User: The target is a helix-turn-helix transcriptional regulator from Rhizobiaceae: MVAATLSADNDNLPDRLLKLRDVRCMTSLGTSTIYRKMKDGSFPRPRQLSEACVRWRESEIMDWIRALPAAA

The starting design is a 75-residue minibinder: SIKETIEILRKVAEEAAKQHGIELDPDSAEVYINYDDDLDETIYVYIIKGKGATIFVFYNEKTDELTYKVEVDPQ

The two are predicted to dock like this:
């Protein structure tokens, strides 16, 4: 159970590391779209955990989502 | 090895570019290697830009499956 202290710390909880599956789920983007956007600078790049392992910081993905413009 | 695998993916991207008549920008190449611990598989994604298009090469190290995708750059 998450303690009430985490709620009192507001939404600035410690950063979680996300797998690609999590990123796809949170953003509704497909794999190639994520990688293309990363390459063109329009999507957060992942952290390198090891030579063969990358993960995305949850805060960066959420910031990206929050920055999306509303459809006009 | 990782280096040898990446070289294979680069060659696949070059062949795909030839097949589709795409001029590549070799300085644009990027590779991501990512272990999927849900499936216990390592995925390589090789990405390179060409004129008006982007080529992706996907390689699953566990299954030895290799595919590529050519996407017309978004407007």
């Amino acid at each position: 159970m998450v303690a009430a202290t985490l709620s009192a710390d507001n939404d600035n909880l410690p950063d979680r590391l996300l797998k690609l599956r999590d990123v796809r789920c949170m953003t509704s983007l497909g794999t190639s779209t994520i990688y293309r956007k990363m390459k063109d600078g329009s999507f957060p790049r992942p952290r390198q955990l090891s030579e063969a392992c990358v993960r995305w910081r949850e805060s960066e993905i959420m910031d990206w989502i929050r920055a999306l413009p509303a459809a006009a | 090895s990782i280096k040898e695998t990446i070289e294979i993916l680069r060659k696949v991207a070059e062949e795909a570019a030839k097949q589709h008549g795409i001029e590549l920008d070799p300085d644009s190449a990027e590779v991501y290697i990512n272990y999927d611990d849900d499936l216990d598989e390592t995925i390589y994604v090789y990405i390179i830009k060409g004129k008006g298009a982007t080529i992706f090469v996907f390689y699953n190290e566990k299954t030895d499956e290799l595919t590529y995708k050519v996407e017309v750059d978004p407007q």

What does the site look like?

Reply: Target helices supply L20, R21, T31, S32, Y35, R36, M38 and K39. C53, V54 and R55 lie in a strand, and K19, R45, P46, E51, A52 and W56 in loops. Every verdict on binding comes from a predicted interface, so structures and outcomes alike are computed, not measured. The starting design, our first baseline, cannot be placed reliably on the target.

User: What does S28T do in a binder loop?

Reply: The predicted effect is neutral, so the baseline stays. Threonine adds a methyl group and keeps the hydroxyl, but neither version has a dependable pose to interpret.

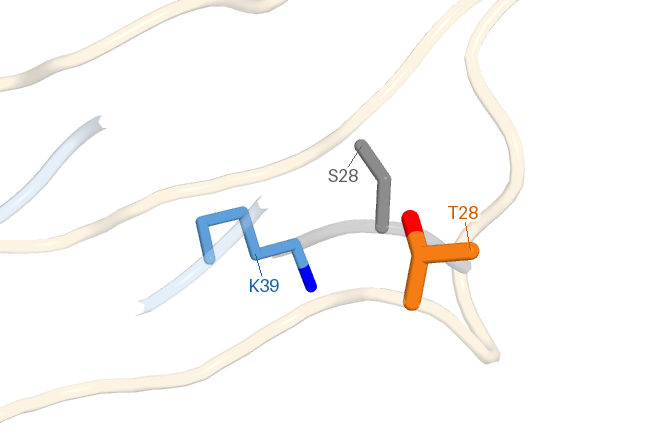
S28T with target K39; in close-ups the old side chain is gray, the new one orange and target residues blue. The close-ups each come from a single predicted structure, whose polar contacts are dashed; only those that persist from model to model count as bonds in the text.

User: And I48F, in the binder's second strand?

Reply: Binding is about as likely as before, by the model, and the change is dropped. With the larger, aromatic side chain, the binder's placement remains uncertain.

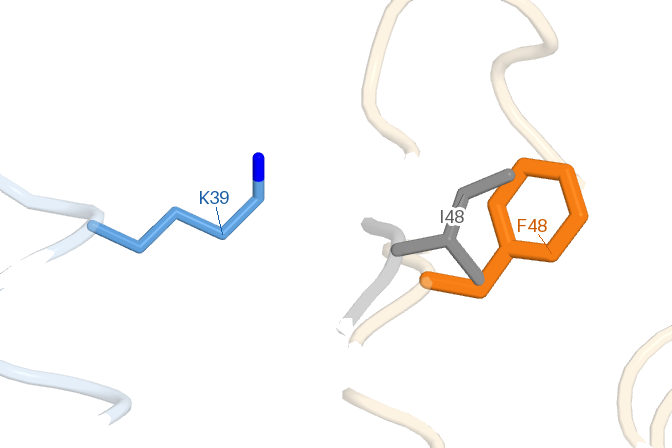
I48F, shown with target K39.

User: What about L39I/K49E, in a loop and the second strand?

Reply: This is a predicted gain, and the pair enters the baseline. The binder now has a defined pose, in which its E49 lies against target K39 and forms a salt bridge, while its I39 makes no consistent contact. Replacing a positive charge with a negative one beside a lysine plausibly helps, but neither change is tested alone.

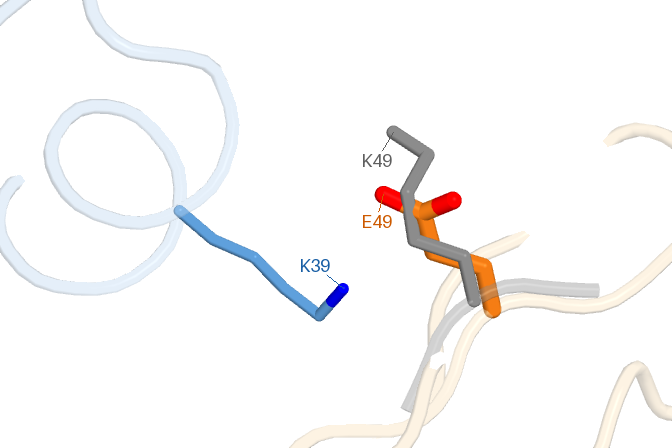
K49E beside target K39.

User: How does S28Q/T54W fare?

Reply: It makes no clear predicted difference and is not kept. Binder Q28 retains the backbone hydrogen bond to target K39 and adds another hydrogen bond to it. In the third strand, T54 only grazes target R36, whereas W54 covers target R36, K39 and D40. Binder Y32 also gains contact with target P46, but binder E49 loses its packing and salt bridge with target K39, which may cancel the additions.

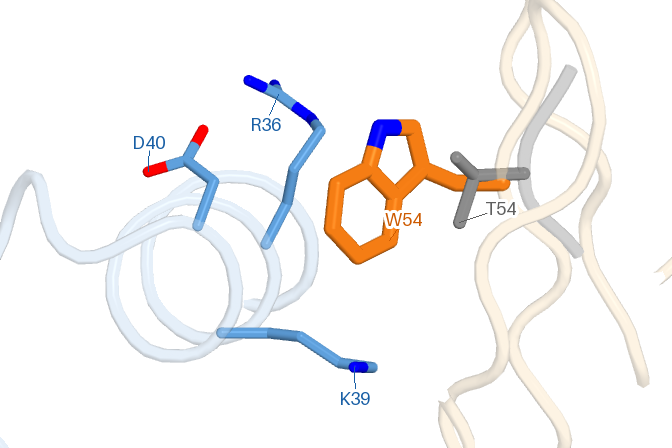
T54W with target R36, K39 and D40.

User: What happens with F56Y, in the third strand?

Reply: The design is more likely to bind, by the model, and becomes the baseline. The ring shifts from target S32 and R36 to target Y35 and R36. Binder E30 trades packing for a salt bridge with target K39, binder Y32 meets target P46, and binder I33 forms a backbone-to-backbone hydrogen bond with target V54. Hydrogen bonds from binder S28 to target K39 and binder N34 to target V54 disappear. The added hydroxyl may suit these polar surroundings and let the two proteins' strands pair better.

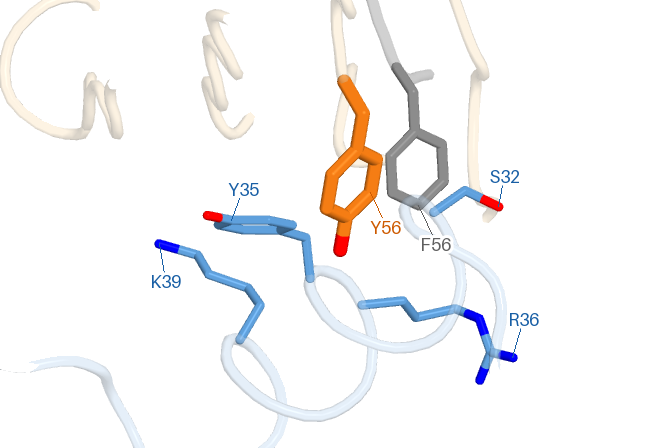
F56Y among target S32, Y35, R36 and K39.

User: And Y35D, in the binder's first strand?

Reply: The predicted effect is positive, so it is carried forward. Both side chains rest against target C53, but aspartate replaces a backbone hydrogen bond to target R55 with a salt bridge. A compact acid seems to suit this spot better than a bulky ring, even though binder D37 loses its salt bridge to target K19.

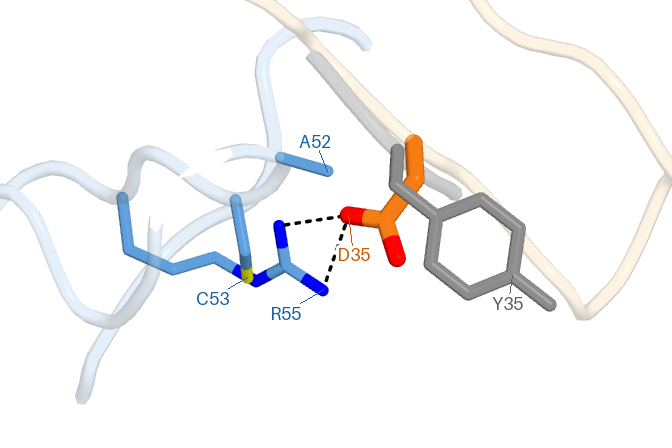
Binder Y35D with target A52, C53 and R55.

User: What does the round with N34D/K69E show?

Reply: A large predicted loss, leaving the baseline as it is. In the first strand, N34 touches target L20 and hydrogen-bonds to target Y35. D34 keeps the packing but exchanges that bond for one to the L20 backbone and a salt bridge with target R55. In the fourth strand, K69 lies against target S32, while E69 hydrogen-bonds to it and pairs with target R36. These contacts look favorable and do not explain the loss, though the missing bond to target Y35 may matter.

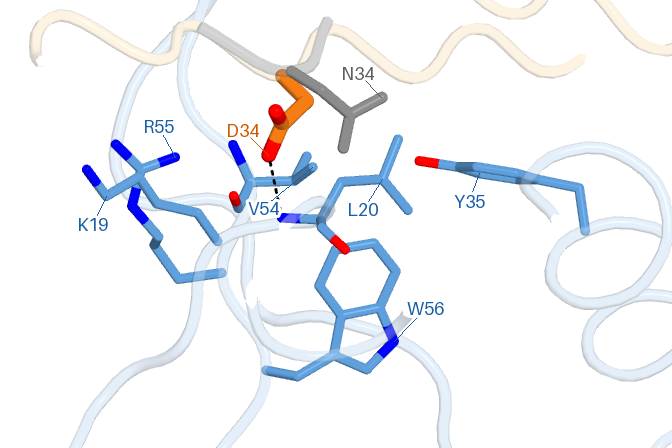
N34D with target L20, Y35, R55 and their neighbors.

User: How about V45A, in the second strand?

Reply: By the model, this binder is less likely to bind, so V45 stays. Alanine still touches target Y35, binder Y56 and F58 join it there, and binder N34 gains a hydrogen bond to the target L20 backbone. However, binder D35 loses its salt bridge to target R55. The smaller side chain may make the interface shift at that bridge's expense.

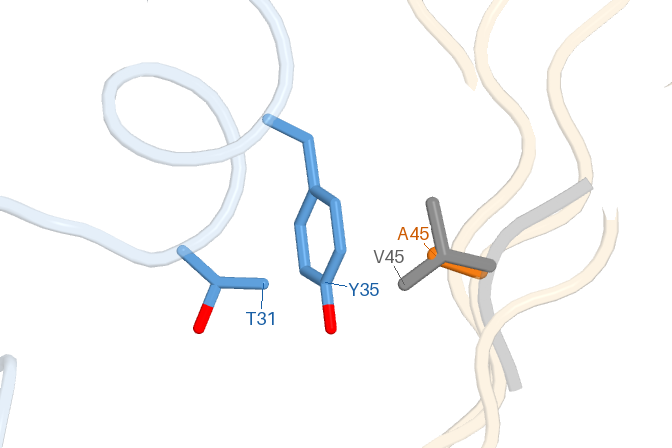
V45A with target T31 and Y35.

User: And I43L, in the same strand?

Reply: The predicted effect is negative, and I43 remains. Isoleucine sits against target L20, whereas leucine only brushes target L20 and T31. The two are equal in size, so the position of the branch probably determines the fit.

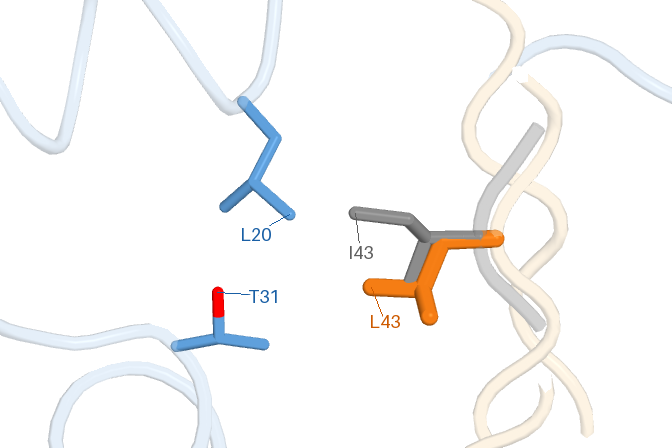
I43L near target L20 and T31.

User: What comes of N34D/Y56F?

Reply: Binding is far less likely, by the model, and both changes are dropped. In the baseline, binder N34 contacts target L20 and Y35, and binder Y56 lies along target R36 and K39. The variant has no reliable pose, so there are no new contacts to show which change costs more.

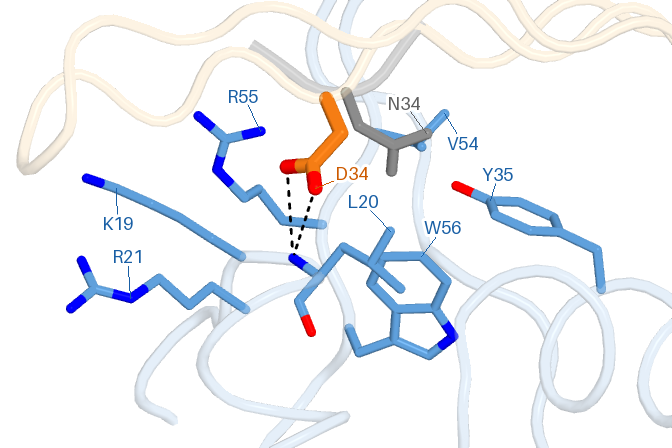
N34D amid target residues including L20, Y35 and R55.

User: And V45L/Y56F?

Reply: This pair brings a large predicted loss and is discarded. Binder V45 ordinarily meets target Y35, and binder Y56 meets target R36 and K39, but now the binder cannot be placed with confidence. Removing the hydroxyl reverses an earlier gain, and leucine may crowd the target ring, though their shares are unknown.

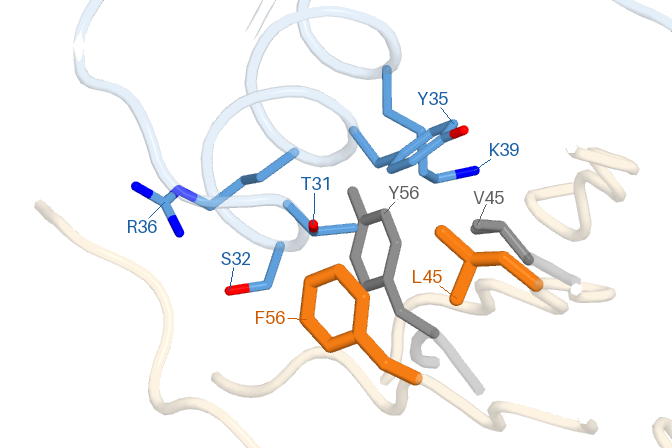
V45L/Y56F with target T31, S32, Y35, R36 and K39.

User: What does F58E do in the third strand?

Reply: Its predicted effect is strongly negative, so the baseline holds. Phenylalanine spans target T31 and S32, while glutamate reaches only T31, and the salt bridge from binder D35 to target R55 breaks. Despite the target's many positive charges, this patch seems to prefer a broad nonpolar ring to an acid.

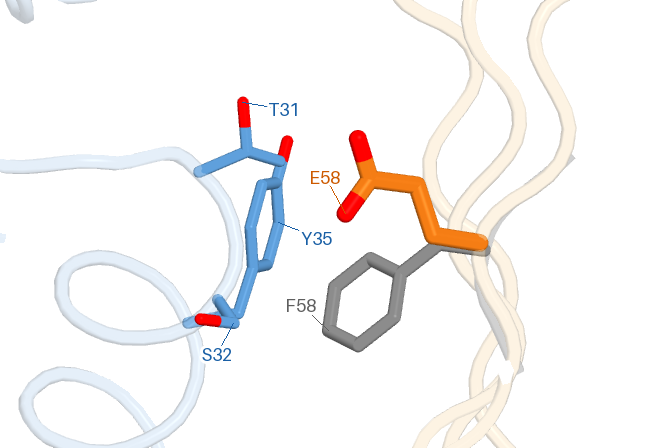
F58E beside target T31, S32 and Y35.

User: How does D35P/E71D turn out?

Reply: It gives a large predicted gain and becomes the baseline. Binder P35 stays against target C53 and has a backbone hydrogen bond to target R55 in place of the salt bridge. In the fourth strand, the shorter D71 keeps E71's salt bridge with target R36 but loses the packing. Proline restricts the backbone and might hold the first strand in a suitable shape, although this round alone cannot separate the changes.

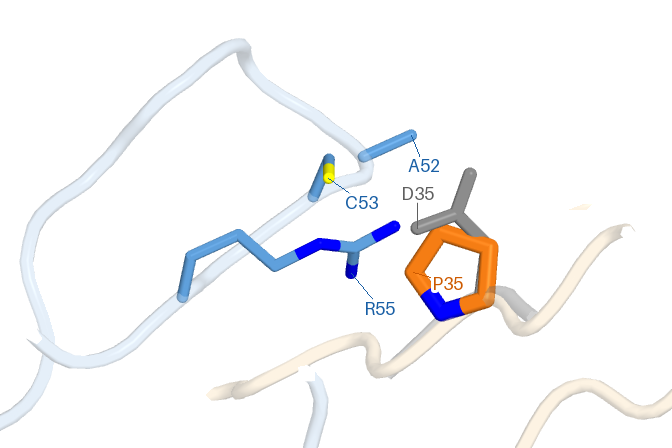
D35P with target A52, C53 and R55.

User: What about D36Y, next along the first strand?

Reply: The model makes this design far less likely to bind, so D36 is retained. The aspartate touches target K19 and forms salt bridges with target K19 and R21. With tyrosine, no trustworthy pose emerges, probably because a bulky neutral ring cannot replace those charge pairs.

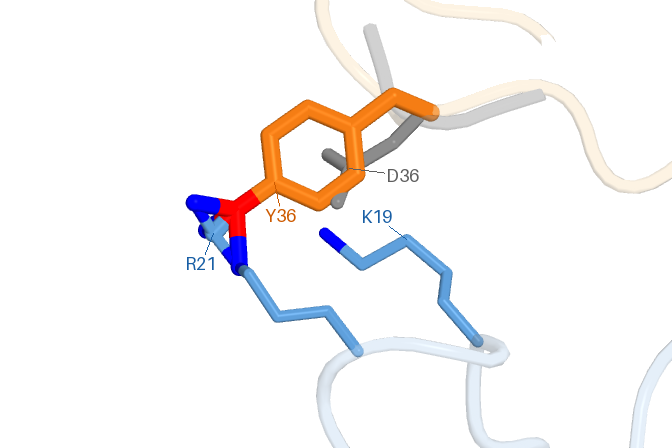
D36Y near target K19 and R21.

User: And D71Y?

Reply: The prediction is essentially level, and the baseline stays. The salt bridge with target R36 gives way to packing against it. Binder Y56 gains contact with target Y35, while binder K69 hydrogen-bonds to target S32 and no longer sits near the like charge of target R36. These exchanges may balance out.

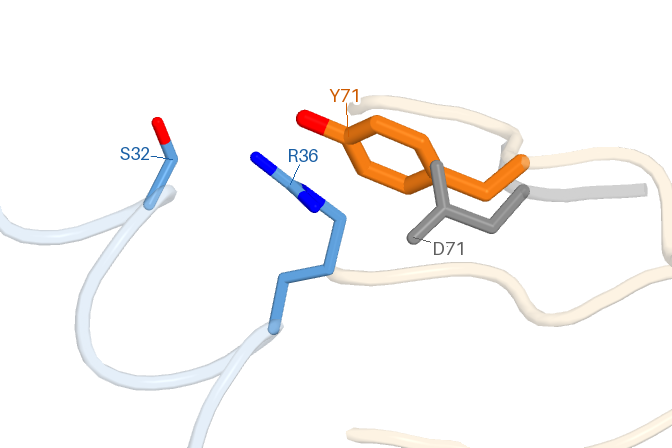
D71Y with target S32 and R36.

User: What if D71E restores the original residue?

Reply: The predicted effect is neutral, so D71 remains. Glutamate only skims target R36, with no salt bridge, suggesting that this bridge is dispensable. The variant also isolates D35P, pointing to proline as the source of the earlier large gain.

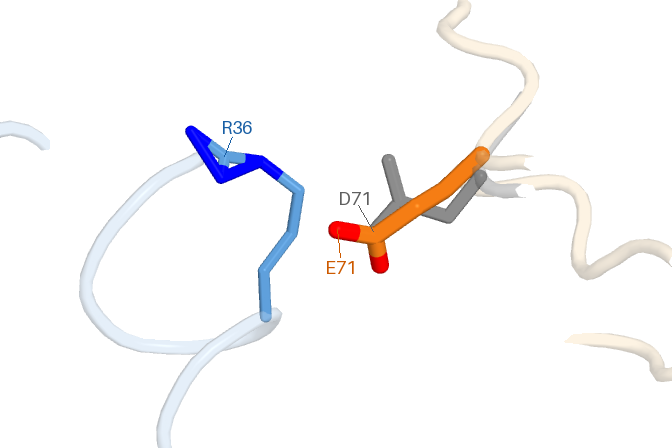
D71E beside target R36.

User: What does N34T do?

Reply: It produces a large predicted loss and is not adopted. Threonine keeps contact with target L20 and adds target W56, and binder I47 reaches target Y35, but N34's hydrogen bond to that tyrosine is gone. Every variant replacing N34 fares much worse, which suggests that its amide matters more than extra packing.

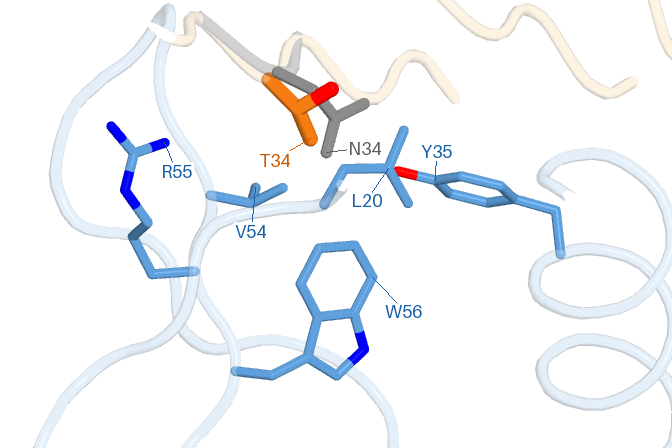
N34T with target L20, Y35, V54, R55 and W56.

User: And P35H/I39V?

Reply: The predicted effect is strongly negative, and neither change is kept. Like proline, binder H35 touches target C53 and has a backbone hydrogen bond to target R55. Binder I39 rests against target R21, which V39 hardly reaches, and binder I43 loses contact with target L20. A less constrained strand, thinner packing or both could be responsible.

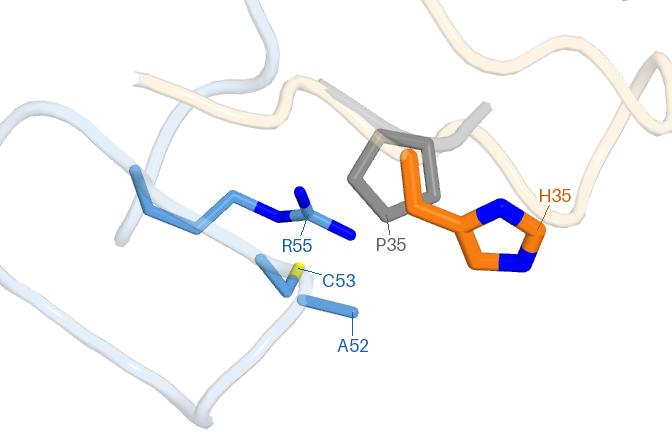
P35H with target A52, C53 and R55.

User: Which design is best overall?

Reply: The one carrying Y35P/L39I/K49E/F56Y/E71D, which has a confident predicted interface and is far more likely to bind than the start, by the model.

Its sequence is: SIKETIEILRKVAEEAAKQHGIELDPDSAEVYINPDDDIDETIYVYIIEGKGATIYVFYNEKTDELTYKVDVDPQ

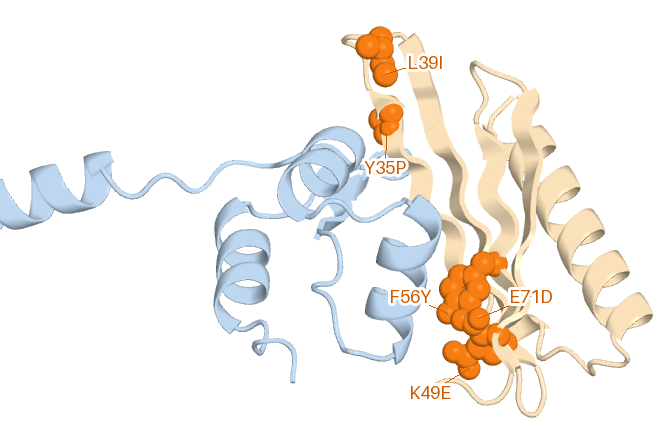
The final complex, with the target pale blue, the binder pale orange and side chains that differ from the start as orange spheres.

User: What does this target want from a binder?

Reply: The predictions favor a first strand that pairs with the target's strand. Binder I33 bonds backbone to backbone with target V54, binder Y32 lies against target Y35, M38, P46 and V54, and binder N34 offers its amide to target Y35. At binder position 35, proline does best of the residues tried.

They also favor acids facing the target's basic residues: binder D36 and D38 at target K19 and R21, binder E30 at target K39 and R45, and binder E49 at target K39. Of these, only D36 is tested alone. The packing calls for branched nonpolar side chains, with binder I43 on target L20 and binder V45 on target Y35, and for rings, with binder Y56 along target R36 and K39 and binder F58 over target T31 and S32.

Binder position 71 accepts aspartate, glutamate or tyrosine. Elsewhere on the binder, the predictions argue against replacing N34, swapping D36 for a neutral ring, reshaping I43, shrinking V45 or putting an acid at position 58.